Biochemist: A tryptophan on a loop of acylphosphatase, our target, is the landmark of this site. The target sequence is: MARTVRVHLIIHGLVQGVWYRKHAAEEARRSGLAGYVRNLPDGSVEAEAEGEPDAVDRFVQWCGKGPPLARVQQVQVSPRPVIGQAGFAVVR

The starting design, an 86-residue minibinder, is: GIDEDAFADAFYALLVALKDAGDERLALRIAARVEADNASPRLKRRVFRRLYRALRRRGILPPMSRRDRRRAREMLREVRAEDRRQ

This is the structural model for those sequences.
Amino acid sequence: MARTVRVHLIIHGLVQGVWYRKHAAEEARRSGLAGYVRNLPDGSVEAEAEGEPDAVDRFVQWCGKGPPLARVQQVQVSPRPVIGQAGFAVVR
Amino acid sequence: GIDEDAFADAFYALLVALKDAGDERLALRIAARVEADNASPRLKRRVFRRLYRALRRRGILPPMSRRDRRRAREMLREVRAEDRRQ
Repeated sequence: MARTVRVHLIIHGLVQGVWYRKHAAEEARRSGLAGYVRNLPDGSVEAEAEGEPDAVDRFVQWCGKGPPLARVQQVQVSPRPVIGQAGFAVVR
Repeated sequence: GIDEDAFADAFYALLVALKDAGDERLALRIAARVEADNASPRLKRRVFRRLYRALRRRGILPPMSRRDRRRAREMLREVRAEDRRQ
């Protein structure tokens, strides 16, 4: 019996224009997570990640660091209902 | 596609090398320009060529995988081909 969780994240800081979305998607896929990542108009990055609880937690931790050019200042995390999404997408 | 991912990986490695060499503001300006949704493939290839050559002249090219080096050479050949068609 596999347990699945889903979280919503808003990532603030110098996080757009630094390949944040690309690296987040690579991290999520490496961990077997489904979801998406996209840039918001206010300069933040939005993501949702769904999968095994420990993998989701590692992804949230990674989001707090980001890729080397990023400067992450804050990550807001909220639970969301599981929806059974397949794959992880970079959304425009 | 696949070429775009390999190109992005190689480009990112060059930008991190530029940051580590002390030119972080420049690295960030270049990254923002080439990651922009409206950046053309031609713009990206030309900026990559300039950056690659500049880092090579300074002796600070980062280590890259065989795959990333192959992609970099392909991109440089594409710029030469585009220039000849002009």

How do they fit together?

Structural biologist: Every structure and outcome here comes from calculation, not measurement. The binder's first two helices surround that tryptophan, Trp19, and reach the target's Pro68 and Leu69 on another loop.

Biochemist: The first step mutates the binder with Glu35Leu. What happens?

Structural biologist: Computed binding goes down sharply. Glu35, on helix 2, hydrogen-bonds to the backbone of target Gly17, Val18 and Trp19 and forms a salt bridge with Arg21. Leucine can do neither, which probably explains why the variant has no reliable docked structure.

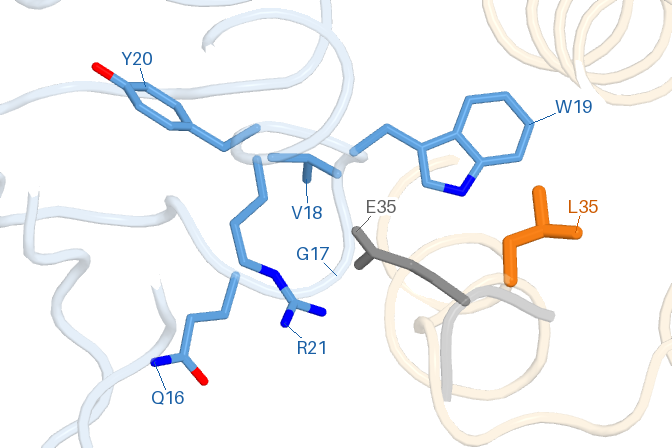
Glu35Leu, with the old side chain in gray, the new one in orange and target residues Gln16 to Arg21 in blue. Only one of the repeated predictions is pictured each time, with dashes for its possible hydrogen bonds; a bond that most other predictions lack is treated as absent in the text.

Biochemist: And Lys19Gly?

Structural biologist: The calculation disfavors it. Binder Lys19, on helix 1, rests against target Leu69. The new complex is uncertain, but glycine removes that side chain and may also loosen the helix.

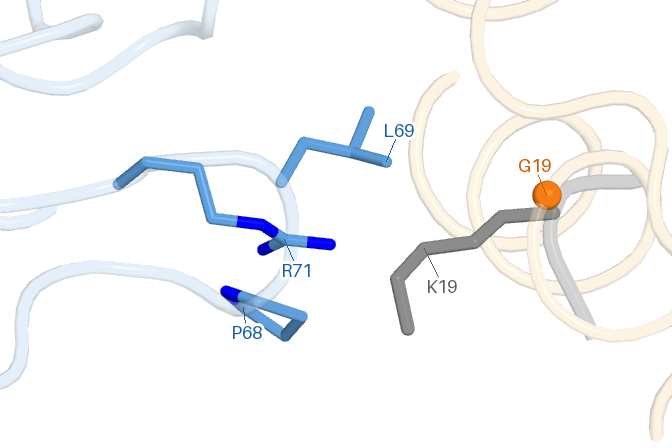
Lys19Gly beside target Pro68, Leu69 and Arg71.

Biochemist: What about Asp5Glu with Ala31Phe?

Structural biologist: The predicted effect is negative. Binder Asp5 only grazes target Lys22, while Ala31 lies against target Trp19. A phenyl ring might crowd the tryptophan, but with two mutations and no dependable model, I can't assign blame.

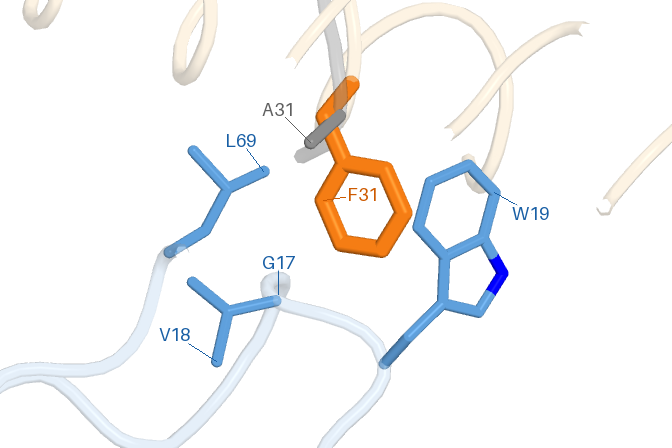
Ala31Phe near target Gly17, Val18, Trp19 and Leu69.

Biochemist: How do Asp9Asn and Leu28Phe fare together?

Structural biologist: They are computed to be unfavorable. Asparagine removes the charge that pairs binder Asp9 with target Lys22, and phenylalanine adds bulk where Leu28 meets target Leu14 and Leu69. Either could hurt, and the variant's placement is unclear.

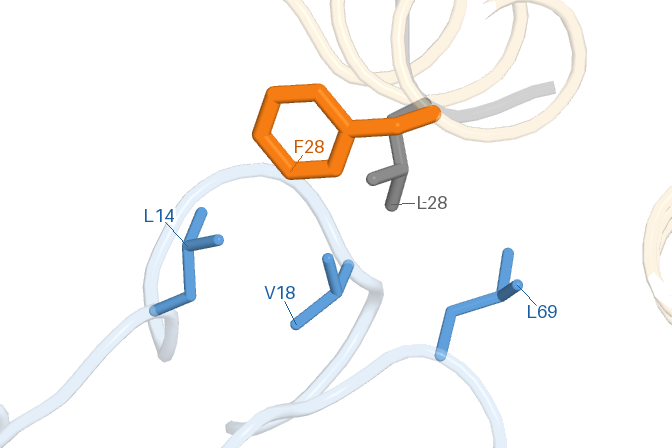
Leu28Phe with target Leu14, Val18 and Leu69.

Biochemist: And Tyr12Leu with Asp37Tyr?

Structural biologist: Computed binding goes down. Tyr12, on helix 1, touches target Trp19, His23, Pro68 and Leu69 and hydrogen-bonds to the Leu69 backbone. Asp37, in a binder loop, brushes target Arg21 and Arg92. Losing the tyrosine's reach or the aspartate's charge may matter, but no trustworthy structure settles it.

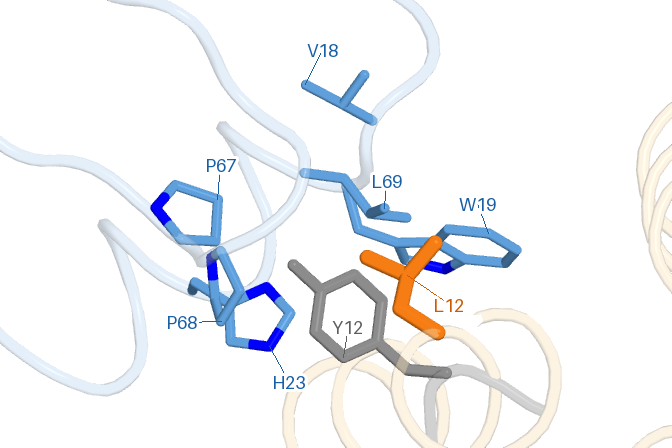
Tyr12Leu, overlaid on the earlier design's pose, near target Trp19, His23, Pro68 and Leu69.

Biochemist: What does Glu35Ile do?

Structural biologist: It is strongly disfavored by the calculation, with no clear docking arrangement. Like leucine, isoleucine offers nothing polar to the target's loop backbone or Arg21, suggesting that hydrophobic bulk cannot replace the carboxylate.

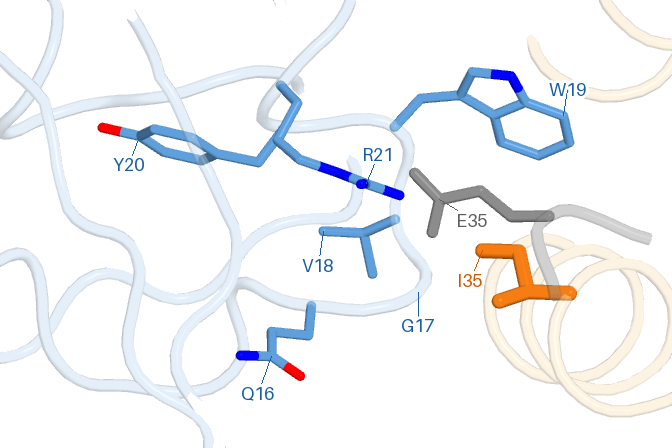
Glu35Ile, overlaid on the earlier design's pose, with target Gln16 to Arg21.

Biochemist: How about Asp9Ser plus Ala31Met?

Structural biologist: This step has a negative predicted effect. Serine gives up the charge facing target Lys22, and methionine puts a long side chain beside target Trp19. Both echo earlier suspicions, but neither is isolated, and the binder's position is doubtful.

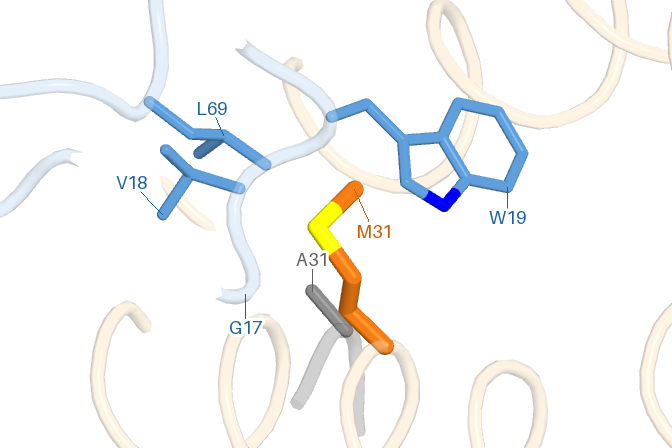
Ala31Met near target Gly17, Val18, Trp19 and Leu69.

Biochemist: And Tyr12Trp with Leu15Ser?

Structural biologist: The pair is computed to be unfavorable. Both original residues press against target Trp19 from helix 1. A larger ring may fit poorly, or serine may leave hydrophobic surface uncovered; the model is too uncertain to say.

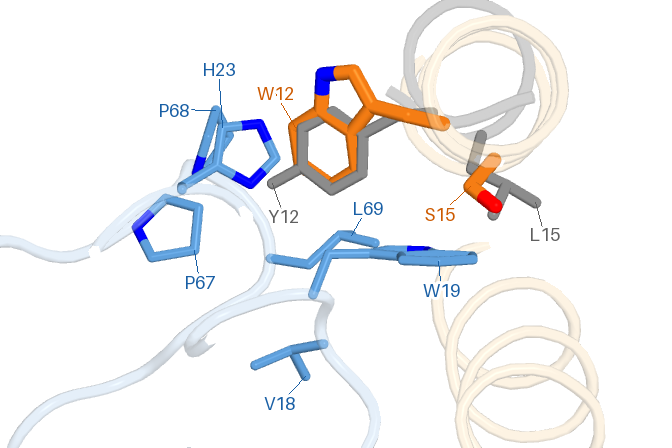
Tyr12Trp and Leu15Ser with target Trp19, His23, Pro68 and Leu69.

Biochemist: What comes of Asp5Asn?

Structural biologist: Computed binding is essentially unchanged. Either residue only skims target Lys22, so this charge seems to matter little. The starting design remains the parent sequence.

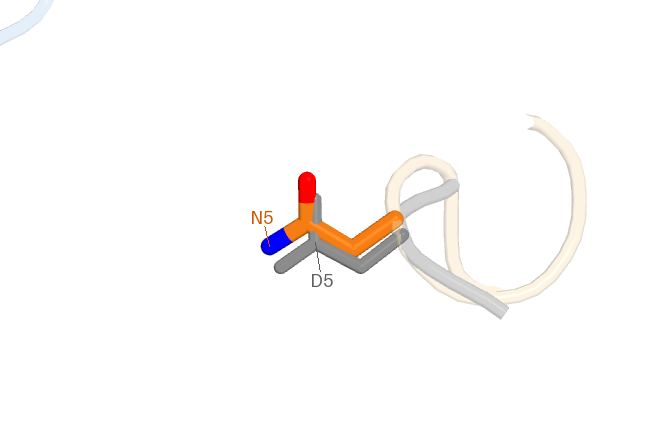
Asp5Asn, with no target residue close enough to draw.

Biochemist: And Ala32Pro?

Structural biologist: Computed binding goes up greatly, and this becomes the parent sequence. Ala32, on helix 2, makes a backbone hydrogen bond with target Gly17, whereas proline only grazes it. Binder Ala31 also loses contact with target Trp19, and Glu35 loses its hydrogen bond to Gly17. Those losses don't explain the gain. Perhaps proline's ring holds the backbone in a shape that suits the target loop.

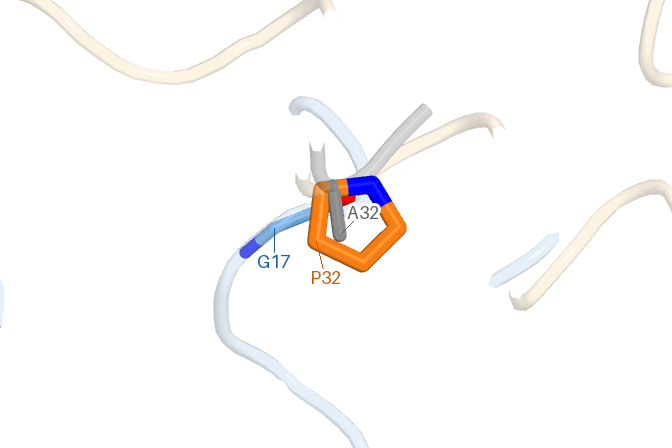
Ala32Pro beside target Gly17.

Biochemist: What about Tyr12Met with Arg25Glu?

Structural biologist: The calculation favors them, and both join the parent sequence. Methionine keeps contact with target Trp19, Pro68 and Leu69 but gives up His23 and the hydrogen bond. Binder Phe11 now reaches Trp19, while Asp5 comes near the like-charged target Glu26. Binder position 25 has no lasting contact either way. Flexible methionine may let helix 1 settle better, though either mutation could be responsible.

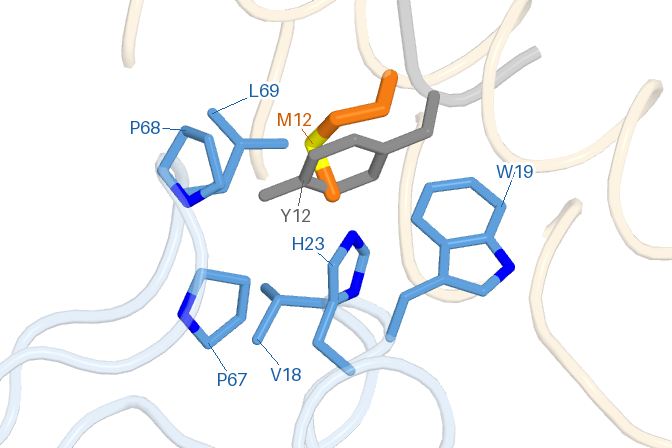
Tyr12Met among target Trp19, His23, Pro68 and Leu69.

Biochemist: And Ala8Phe with Arg56Glu?

Structural biologist: Their predicted effect is negative. Ala8, on helix 1, touches target Trp19 and Lys22, and phenylalanine adds His23. However, binder Asp9 loses its salt bridge to Lys22, while Asp5 trades packing against that lysine for a salt bridge. The ring may disturb this edge, although Arg56Glu, on helix 3 with no steady target contact, could contribute.

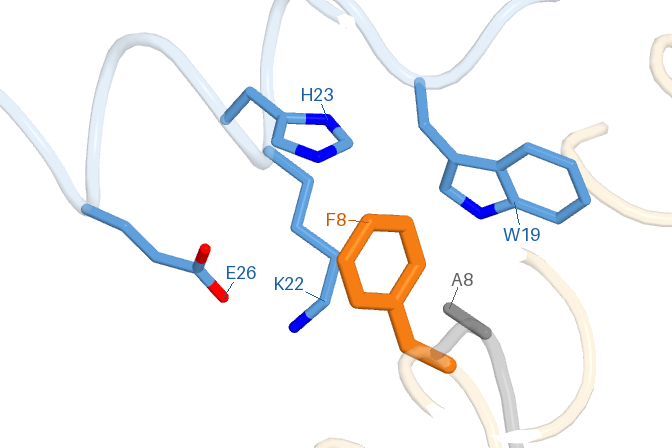
Ala8Phe with target Trp19, Lys22, His23 and Glu26.

Biochemist: How does the binder's Leu26Glu fare?

Structural biologist: The predicted effect is neutral, so it isn't kept. Neither side chain at this helix 2 position holds on to the target. Binder Asp37 stops packing against target Arg92, at no evident cost.

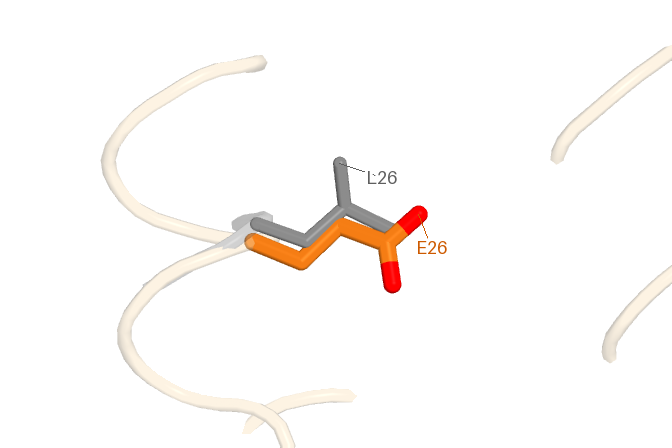
Leu26Glu, with no target residue near enough to show.

Biochemist: And Glu35Ser with Asp37Leu?

Structural biologist: They are computed to be highly unfavorable. In the parent sequence, Glu35 hydrogen-bonds to the target's Trp19 backbone and pairs with Arg21, while Asp37 now forms salt bridges with target Arg21 and Arg92. Removing both acids probably strips away a polar anchor, and no convincing complex emerges.

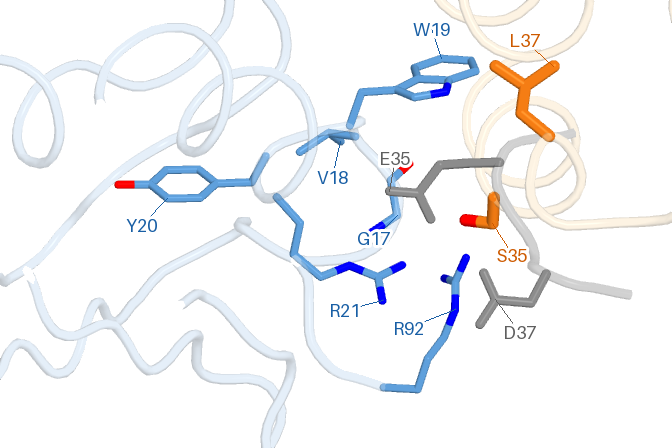
Glu35Ser and Asp37Leu, overlaid on the earlier design's pose, with target Gly17 to Arg21 and Arg92.

Biochemist: What does Pro63Arg do?

Structural biologist: Its predicted effect is positive, and it enters the parent sequence. Neither residue in this binder loop makes a persistent target contact, so the contacts offer no explanation. An effect on loop shape or overall charge is possible.

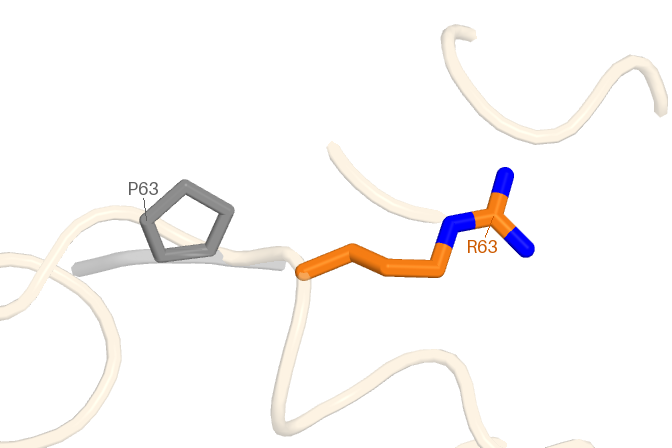
Pro63Arg, with the old binder overlaid on the new pose and no target residue close enough to draw.

Biochemist: And Pro32Arg?

Structural biologist: Computed binding goes down steeply. Pro32 by now nestles against target Gly17. Arginine restores the backbone hydrogen bond there, and binder Met12 picks up contact with target Pro68. Since alanine and arginine both make that bond and both trail proline badly, I infer that proline's shape or rigidity is worth more.

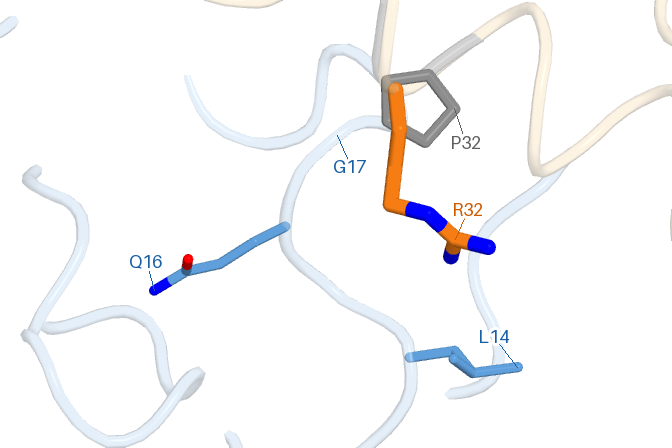
Pro32Arg near target Leu14, Gln16 and Gly17.

Biochemist: How about Leu15Val with Glu35Asp?

Structural biologist: That step is disfavored by the calculation. Valine still touches target Trp19 and Leu69. Aspartate keeps the packing against target Gly17 and Trp19 and gains hydrogen bonds to the Val18 and Trp19 backbone, but loses the Arg21 salt bridge. Nearby packing shifts too: binder Met12 exchanges target Leu69 for His23 and Pro68, and Ala31 gains contact with Trp19 as Ala8 loses it. The shorter acid may struggle to reach both loop and arginine, though valine could share the blame.

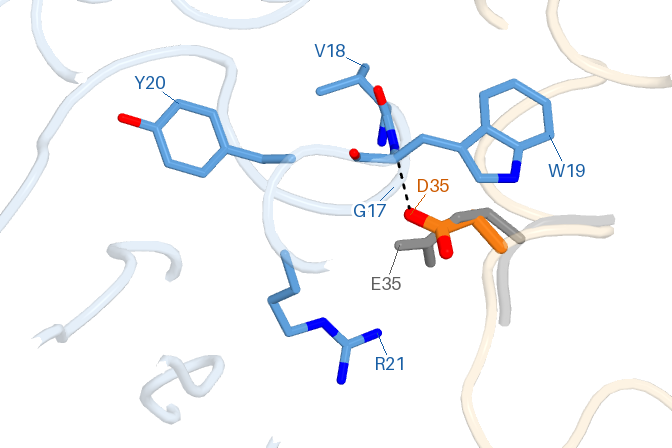
Glu35Asp beside target Gly17 to Arg21.

Biochemist: Which design comes out best overall?

Structural biologist: The one carrying Tyr12Met, Arg25Glu, Ala32Pro and Pro63Arg. Its computed binding is far above that of the start, and its interface is confidently predicted. Its sequence is: GIDEDAFADAFMALLVALKDAGDEELALRIAPRVEADNASPRLKRRVFRRLYRALRRRGILPRMSRRDRRRAREMLREVRAEDRRQ

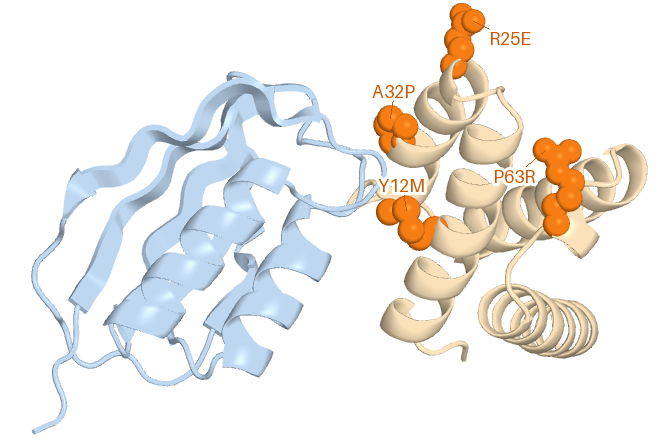
The whole final complex, with the target pale blue, the binder pale orange and the side chains that differ from the start as orange spheres.

Biochemist: So what does this target want from a binder?

Structural biologist: The predictions favor a hydrophobic cradle around target Trp19, built from binder Ala8, Phe11, Met12, Leu15 and Val34. Beside it, binder Val16 covers target Pro68, while Lys19 and Leu28 lie against target Leu69. The clearest preferences are on helix 2: proline at 32 against target Gly17, and glutamate at 35 reaching both the loop and target Arg21. Other binder acids meet the target's positive rim, with Asp9 facing Lys22, Glu24 facing Arg71, and Asp37 facing Arg21 and Arg92.

The predictions argue against hydrophobic replacements for binder Glu35, giving up Pro32, or putting glycine at 19. More tentatively, because those mutations come in pairs, they favor keeping binder positions 8 and 31 small, 9 and 37 acidic, and 15 and 28 as leucine.